Mutating a nanobody against a bacterial AraC family transcriptional regulator

Target, an AraC family transcriptional regulator: MSLKISALRNLSAENTTYKQQLQEVQKLMAINYIKNYHIEIDEVAYLIGYSETSSFLRAFKKWTGQTITEFKETY

Starting nanobody, numbered sequentially along the chain: QVQLVESGGGLVQAGGSLRLSCAASGRTFRAFIVGWFRQAPGKEREIVGAIGIKGGLPYYADSVRGRVTISRDYAQNTVYLQMNSLKPEDTAVYYCAAFARPPGASDDDGGYLAYWGQGTQVTVSS

Modelled complex:
């Protein structure tokens, strides 16, 4: 077992973990703003680091499996 | 280059309070979220809470909700984690992380830069 292979896998796993942690943070913050504070969707996108609302909407569906409208129907 | 420094950790009795600081240095700070994380011995790093740099209300993990407050000081480029009613289970190394987009990156390219501090130890004795 090569140290090079182990080092590469460790770096890749850490990079994946950081990306997953950011997306989870963004998802949790978005849900909190929408569910508990009724913040407008354009503002939610801005607050969590999106420059365009359409990009946020695509991400939200990817994270939750639901559109914003579908998500709100469960409250 | 962005550097994050946590401070404010230490030894405290159960029921006590600590305020942790996450100070950023560096002129081109493009972070949009700062998160607080912790890692206890033998456990994976877990989120404690997060705050948007541009504004908005903080997020708190259920395990700490009601006991912590995250705030920001834009003039000092610092984010705080105020922890109250500390329990031995809160013993961990606490890290802050700043999440930013690379210059010129679009929202959809999925590229992120993560800047982590070195961590500050919090030990809560019974």
């Amino acid at each position: 077992m090569s140290l090079k292979i182990s080092a590469l896998r460790n770096l890749s796993a850490e990079n994946t973990t950081y990306k997953q942690q950011l997306q989870e943070v963004q998802k949790l913050m978005a849900i909190n703003y929408i569910k508990n504070y009724h913040i407008e969707i354009d503002e939610v996108a801005y607050l969590i680091g999106y420059s365009e609302t359409s990009s946020f909407l695509r991400a939200f569906k990817k994270w939750t499996g639901q559109t914003i409208t579908e998500f709100k129907e469960t409250y | 280059q962005v550097q994050l420094v946590e401070s404010g950790g230490g030894l405290v009795q159960a029921g006590g309070s600590l305020r942790l600081s996450c100070a950023a240095s560096g002129r081109t700070f493009r972070a949009f979220i700062v998160g607080w994380f912790r890692q206890a011995p033998g456990k994976e790093r877990e989120i404690v809470g997060a705050i948007g740099i541009k504004g908005g209300l903080p997020y708190y993990a259920d395990s700490v909700r009601g006991r912590v407050t995250i705030s920001r000081d834009y003039a000092q480029n610092t984010v705080y984690l105020q922890m109250n009613s500390l329990k031995p289970e809160d013993t961990a190394v606490y890290y802050c992380a700043a999440f930013a987009r690379p210059p010129g990156a679009s929202d959809d390219d999925g590229g992120y830069l993560a800047y982590w501090g070195q961590g500050t130890q919090v030990t809560v004795s019974s």

All structures and effects on binding described here were predicted by computer, not measured.

1. The first design changed alanine 50 to methionine and tyrosine 59 to leucine, both in the nanobody's CDR2. Ala50 had grazed the target's Val25 and Met29, and Tyr59 had rested on its Leu28. The pair came out behind the starting sequence, which remained the baseline. No reliable pose was predicted, so crowding by methionine and loss of the aromatic ring were both possible explanations.

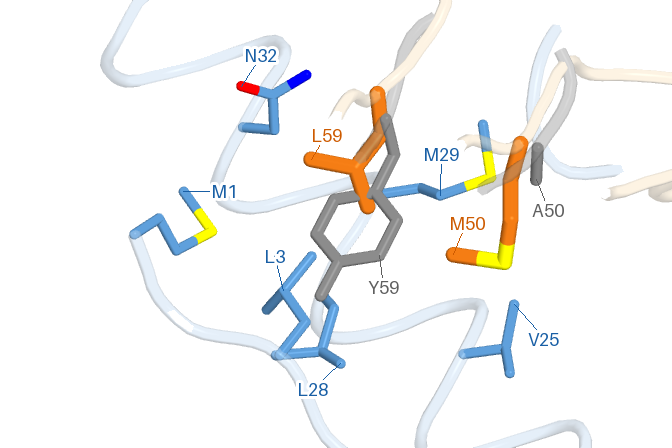
Tyrosine 59 to leucine and alanine 50 to methionine near target Val25, Leu28 and Met29, with old side chains gray, new ones orange and target residues blue. Throughout, dashed lines are the polar contacts of just the one model drawn; the discussion ignores those that don't recur across predictions.

2. Glycine 52 to serine altered a CDR2 residue that had only brushed the target's Met29 and Leu47. This design came out ahead in the prediction and became the baseline. Ser52 packed against target Leu47 and hydrogen-bonded to its backbone. A small hydroxyl-bearing side chain apparently reached a polar partner that glycine had left unused, without needing much room.

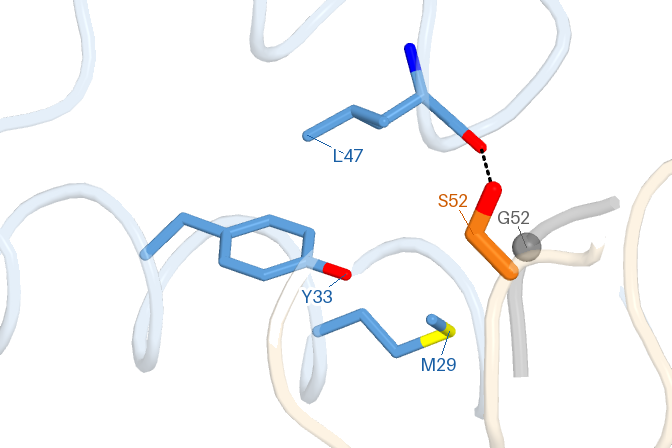
Glycine 52 to serine beside target Met29, Tyr33 and Leu47.

3. Next, in CDR2, came serine 52 to lysine with proline 58 to methionine. Ser52 had held the hydrogen bond to target Leu47, while Pro58 had lightly touched target Asn32. The prediction put this design far behind the baseline, with no dependable pose. Lysine may have been too long for the serine's niche, or the loop may have needed proline's rigidity.

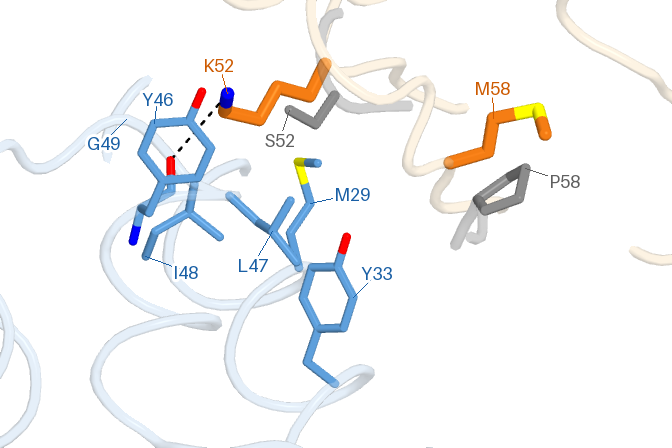
Serine 52 to lysine and proline 58 to methionine near target Met29, Tyr33 and Leu47.

4. Isoleucine 33 to threonine in CDR1 was paired with tyrosine 115 to phenylalanine in CDR3. Ile33 had lain against the target's Val25, Met29 and Ile48, and Tyr115 against its Ala7. The design came out behind. Thr33 kept only Met29, Phe115 made no lasting contact, and the nanobody's Tyr112 lost target Lys19. A smaller, more polar residue probably covered the hydrophobic patch less well, although either mutation could have contributed.

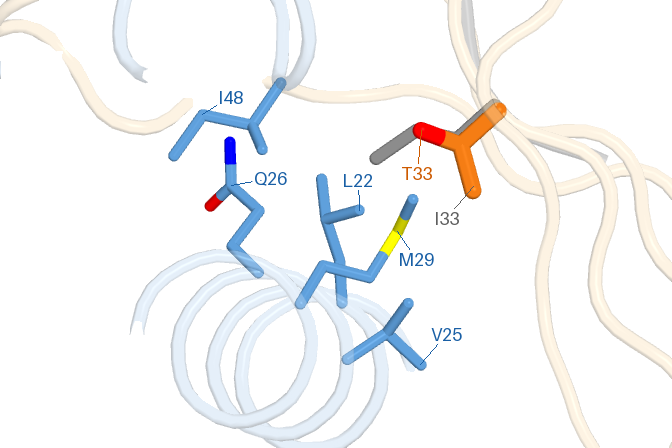
Isoleucine 33 to threonine among target Val25, Met29 and Ile48.

5. Serine 52 to glycine reversed the earlier CDR2 mutation, alongside alanine 114 to serine in CDR3. Ser52 had bonded to target Leu47, and Ala114 had sat against target Tyr18. In the prediction, the combination fell behind the baseline. Ser114 still met Tyr18, but Gly52 merely skimmed target Met29. Losing the hydrogen bond was the likelier cause, given what design 2 had shown.

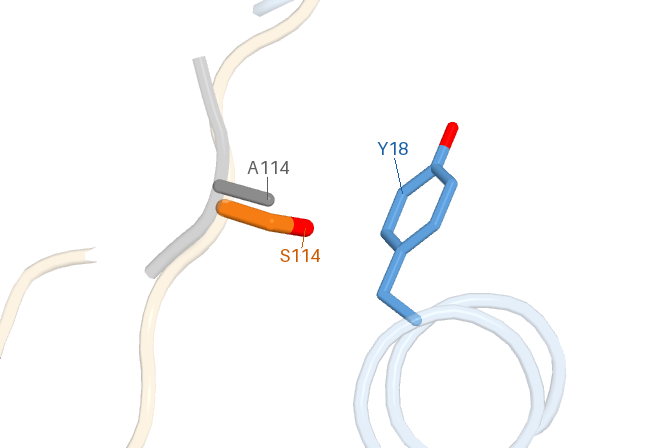
Alanine 114 to serine against target Tyr18.

6. This design combined isoleucine 33 to aspartate in CDR1 with aspartate 107 to asparagine in CDR3. Ile33 had covered the target's Val25, Met29 and Ile48. Asp107 had packed against target Tyr50, Ser51 and Ser55, hydrogen-bonding to the Ser51 side chain and the backbone of Ser51 and Glu52. It came out far behind, and the model found no convincing pose. Burying a charge among hydrophobic residues would be costly, though neutralizing Asp107 might also have weakened its hydrogen bonds.

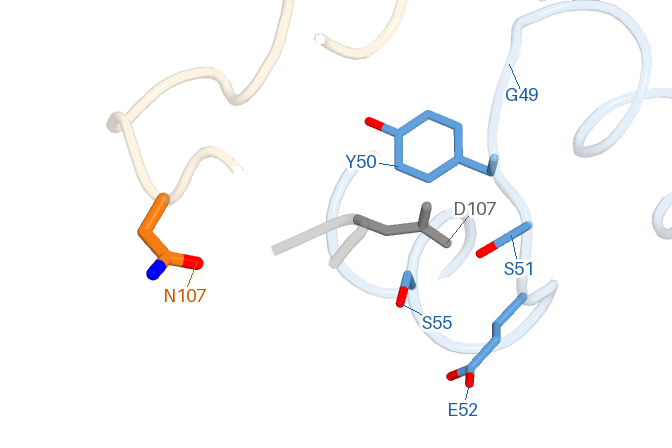
Aspartate 107 to asparagine, overlaid on the baseline pose, beside target Tyr50, Ser51, Glu52 and Ser55.

7. Leucine 57 to alanine in CDR2 went with glycine 111 to arginine in CDR3. Leu57 had packed on target Tyr37 and made a backbone hydrogen bond to target Tyr33, whereas Gly111 had no regular partner. The prediction placed the pair ahead, and both mutations entered the baseline. Ala57 preserved both interactions, suggesting that leucine's bulk was dispensable, and Arg111 just reached target Asn15. These contacts did little to explain the gain, and neither mutation was tested alone.

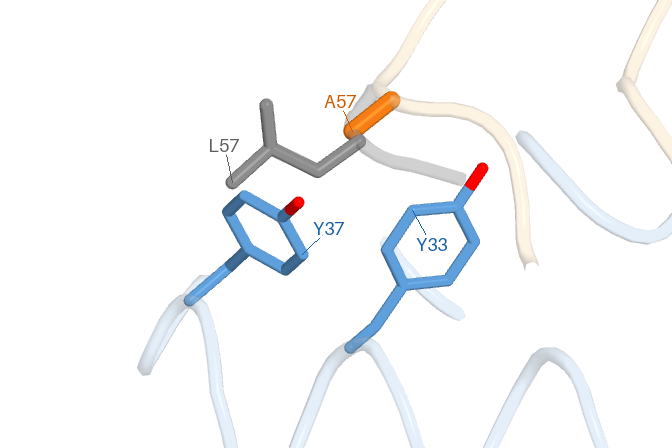
Leucine 57 to alanine next to target Tyr33 and Tyr37.

8. Two CDR2 mutations followed, glycine 56 to valine and proline 58 to isoleucine. Gly56 had made glancing contact with the target's Tyr33 and Leu47, and Pro58 with its Asn32 and Tyr37. This design finished far behind in the prediction and yielded no trustworthy pose. Both replacements branch close to the backbone, which may have prevented the loop from keeping its shape.

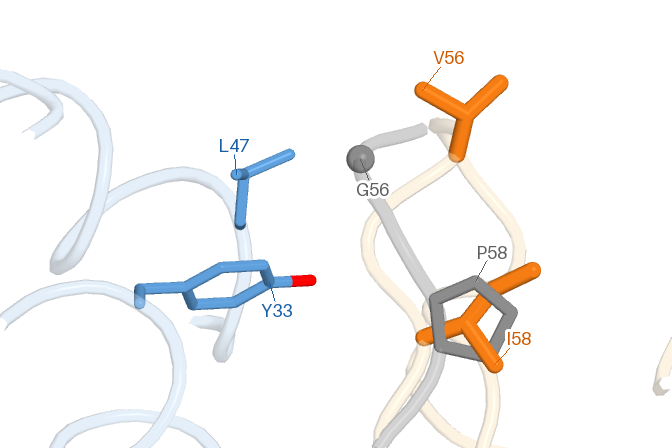
Proline 58 to isoleucine and glycine 56 to valine, overlaid on the baseline pose, near target Tyr33 and Leu47.

9. Glycine 56 to valine was tried again, now with proline 58 to glycine, replacing the same light contacts with target Tyr33, Leu47, Asn32 and Tyr37. The result came out behind the baseline. Val56 grazed Tyr33 and the Gly58 backbone bonded to Asn32, but the nanobody's framework Ile47 lost target Leu28 and its Tyr59 lost Asn32. Since only position 58 differed from design 8, glycine seemed easier to accommodate there than isoleucine, at least alongside Val56.

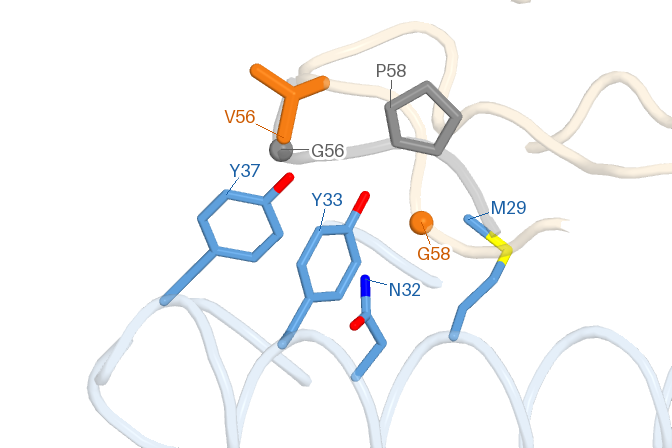
Proline 58 to glycine and glycine 56 to valine, with the old nanobody overlaid on the new pose, near target Asn32, Tyr33 and Tyr37.

10. Phenylalanine 32 to tyrosine in CDR1 accompanied proline 58 to arginine in CDR2. Phe32 had nestled against the target's Leu22, Ile48 and Gly49, while Pro58 had skimmed its Asn32 and Tyr37. The prediction left this design far behind, without a credible pose. The added hydroxyl may have suited the nonpolar site poorly, but a large residue at 58 had also featured in designs 3 and 8.

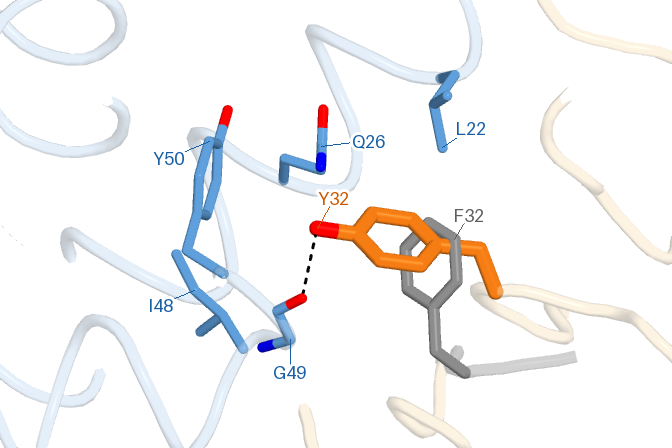
Phenylalanine 32 to tyrosine among target Leu22, Ile48 and Gly49.

11. Here the mutations were phenylalanine 32 to isoleucine in CDR1 and alanine 50 to serine in CDR2. Phe32 had contacted target Leu22, Ile48 and Gly49, and by this stage Ala50 packed on target Met29. Together they came out far behind. With no reliable pose to inspect, the reason was uncertain: isoleucine may have filled the flat ring's place badly, and serine brought a polar group toward methionine.

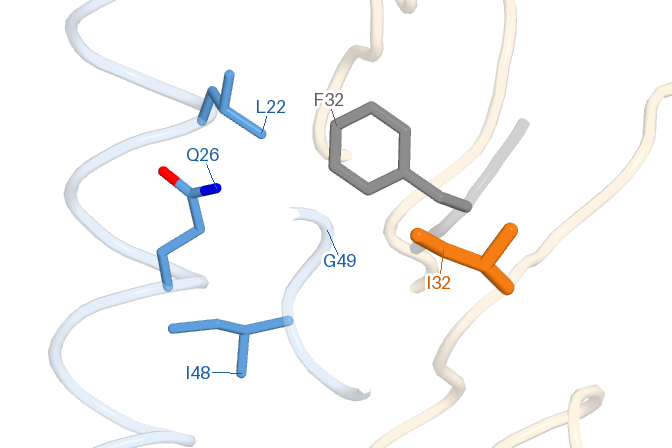
Phenylalanine 32 to isoleucine beside target Leu22, Ile48 and Gly49.

12. Serine 52 to arginine in CDR2 was combined with leucine 113 to phenylalanine in CDR3. Ser52 had packed on and bonded to target Leu47; Leu113 had no consistent contact. The design landed far behind in the prediction. Arg52 packed on target Tyr46 and Leu47 and hydrogen-bonded to the Tyr46 side chain and backbone, while Phe113 stayed out of contact. The pose shifted, however: the nanobody's Tyr59 gained target Met29, but its Phe32 lost Ile48 and its Lys54 lost Tyr46. Arginine probably made its bonds at the expense of the overall fit.

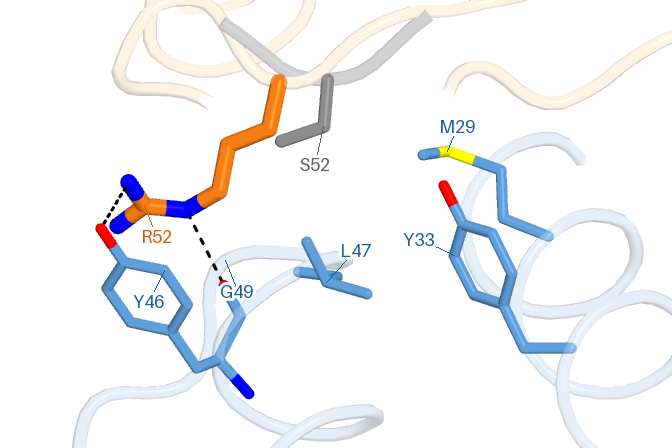
Serine 52 to arginine near target Tyr46 and Leu47.

13. Glycine 56 to glutamine was a single CDR2 mutation, at a residue that had brushed target Tyr33 and Leu47. It came out behind the baseline. Gln56 found no stable partner, and although the nanobody's Tyr59 picked up target Met29, its Asp107 lay near the like-charged target Glu52. Taken with the valine designs, this suggested that the loop relied on a backbone geometry that glycine adopts most easily.

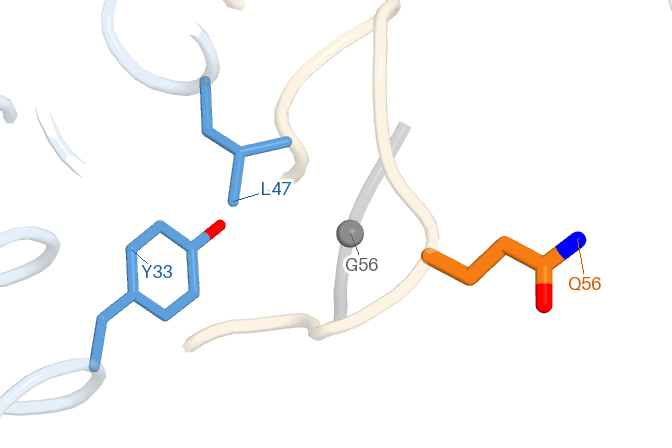
Glycine 56 to glutamine near target Tyr33 and Leu47.

14. Alanine 50 to leucine in CDR2 came with tyrosine 115 to arginine in CDR3. Ala50 had rested on target Met29, and Tyr115 no longer had a persistent contact. The prediction put the design behind. Leu50 reached target Val25, Leu28 and Met29, and the nanobody's Pro58 backbone bonded to target Asn32, but Arg115 engaged nothing and Ala114 lost target Tyr18. Extra packing in one place may have been offset by disturbance of CDR3.

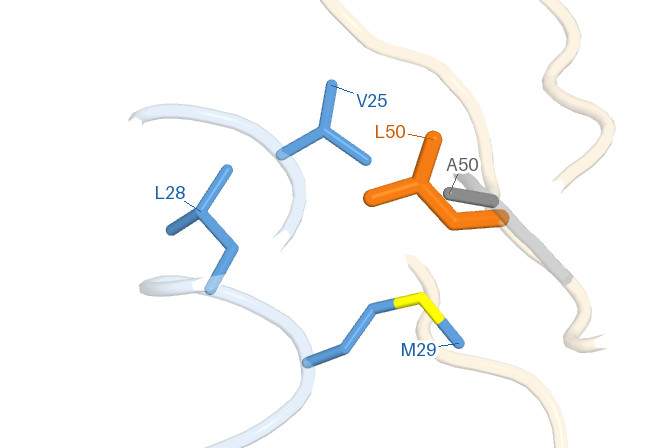
Alanine 50 to leucine against target Val25, Leu28 and Met29.

15. The next design carried tyrosine 59 to glutamate in CDR2 and tyrosine 115 to asparagine in CDR3. Tyr59 had leaned on target Leu28 and Asn32, while Tyr115 lacked a steady partner. It came out behind in the prediction. Glu59 packed on target Met29, Asn32 and Tyr33 and hydrogen-bonded to Asn32 and Tyr37, but gave up Leu28; Asn115 remained unengaged. The new bonds may not have repaid the loss of the ring and the cost of desolvating a charge, though the mutation at 115 could also have mattered.

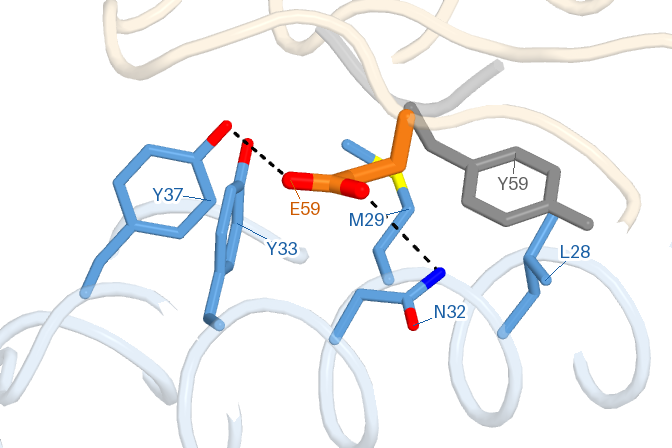
Tyrosine 59 to glutamate among target Leu28, Met29, Asn32, Tyr33 and Tyr37.

16. Phenylalanine 99 to tyrosine and aspartate 107 to tyrosine both fell in CDR3. Phe99 had packed on target Gln21, Leu22 and Val25, and Asp107 had hydrogen-bonded to target Ser51 and Glu52. The design came out about level with the baseline, which was retained. Tyr99 kept Leu22 and bonded to Gln21, while Tyr107 traded the polar network for packing on target Gly49 and Tyr50. The nanobody's Pro58 gained a backbone bond to target Asn32, and its Asp108 lost a salt bridge with target Arg58. Gains and losses seemed to cancel.

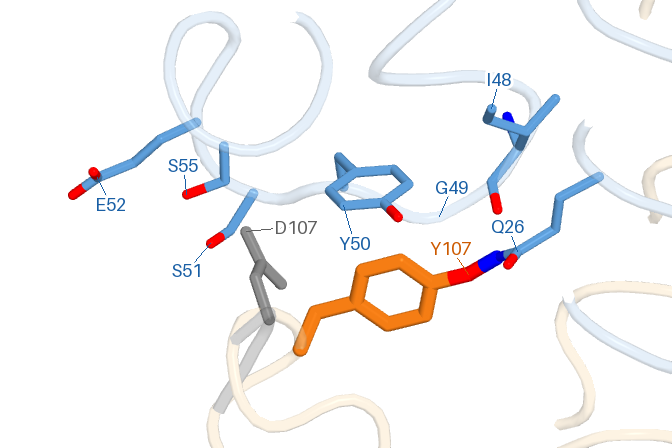
Aspartate 107 to tyrosine beside target Gly49, Tyr50, Ser51 and Glu52.

17. Lysine 54 to arginine in CDR2 was paired with alanine 100 to glycine in CDR3. Lys54 had lain against target Tyr46, and Ala100 had made no sustained contact. The pair came out ahead in the prediction and became the baseline. Arg54 hydrogen-bonded to the Tyr46 backbone and packed on target Tyr46, Leu47 and Gly49, while the nanobody's framework Trp116 gained a bond to target Gln21. Arginine's broad guanidinium group plausibly suited this surface, but Gly100, although still out of contact, could have helped by relaxing CDR3.

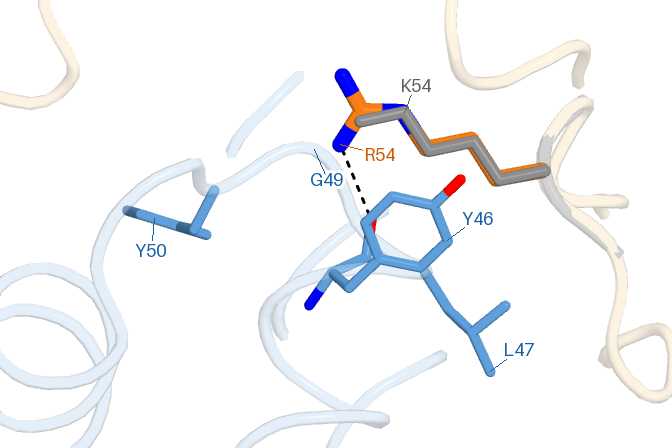
Lysine 54 to arginine against target Tyr46, Leu47 and Gly49.

The best design overall was design 17, which came out far ahead of the start in the prediction, with a confidently modelled interface. It carried glycine 52 to serine, lysine 54 to arginine, leucine 57 to alanine, alanine 100 to glycine and glycine 111 to arginine.

Its sequence was: QVQLVESGGGLVQAGGSLRLSCAASGRTFRAFIVGWFRQAPGKEREIVGAISIRGGAPYYADSVRGRVTISRDYAQNTVYLQMNSLKPEDTAVYYCAAFGRPPGASDDDGRYLAYWGQGTQVTVSS

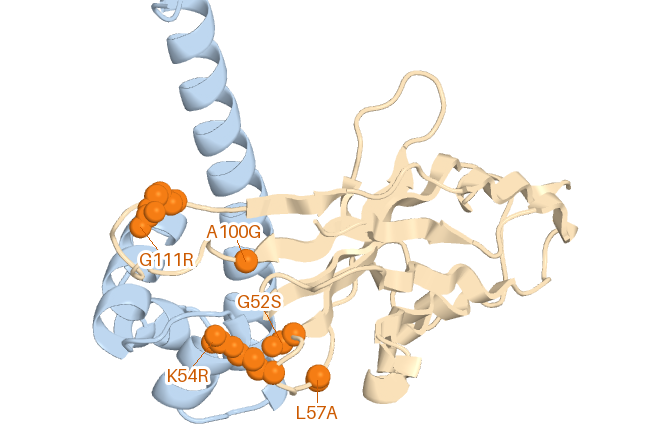
The final complex, with the target pale blue, the nanobody pale orange and side chains that differ from the start as orange spheres.

For this target, the predictions favored nonpolar cover over its Leu22, Val25, Leu28, Met29 and Ile48. The nanobody supplied this with aromatic rings at 32, 59 and 99, isoleucines at 33 and 47, and a small alanine at 50. Beside that patch, they favored hydrogen bonds to the target's backbone: a compact serine at 52 for Leu47 and a long arginine at 54 for Tyr46. Glycine at 56 and proline at 58 were best left in place, and alanine sufficed at 57.

CDR3 held the edges in the model. Its Arg101 bonded to target Gly49, Asp107 to Ser51 and Glu52, and Asp108 to Ser55 and Arg58, although design 16 suggested that the acidic contacts could be traded for others. The nanobody's Tyr112, Ala114 and framework Trp116 lined the target helix from Asn15 to Gln23.

The predictions argued against long side chains at nanobody position 52, bulky ones at 58, polar ones at 33, and replacing Phe32 or Gly56. Apart from the glycine, those warnings rested on paired mutations. Additional contacts were favored only in designs that kept the surrounding fit largely intact.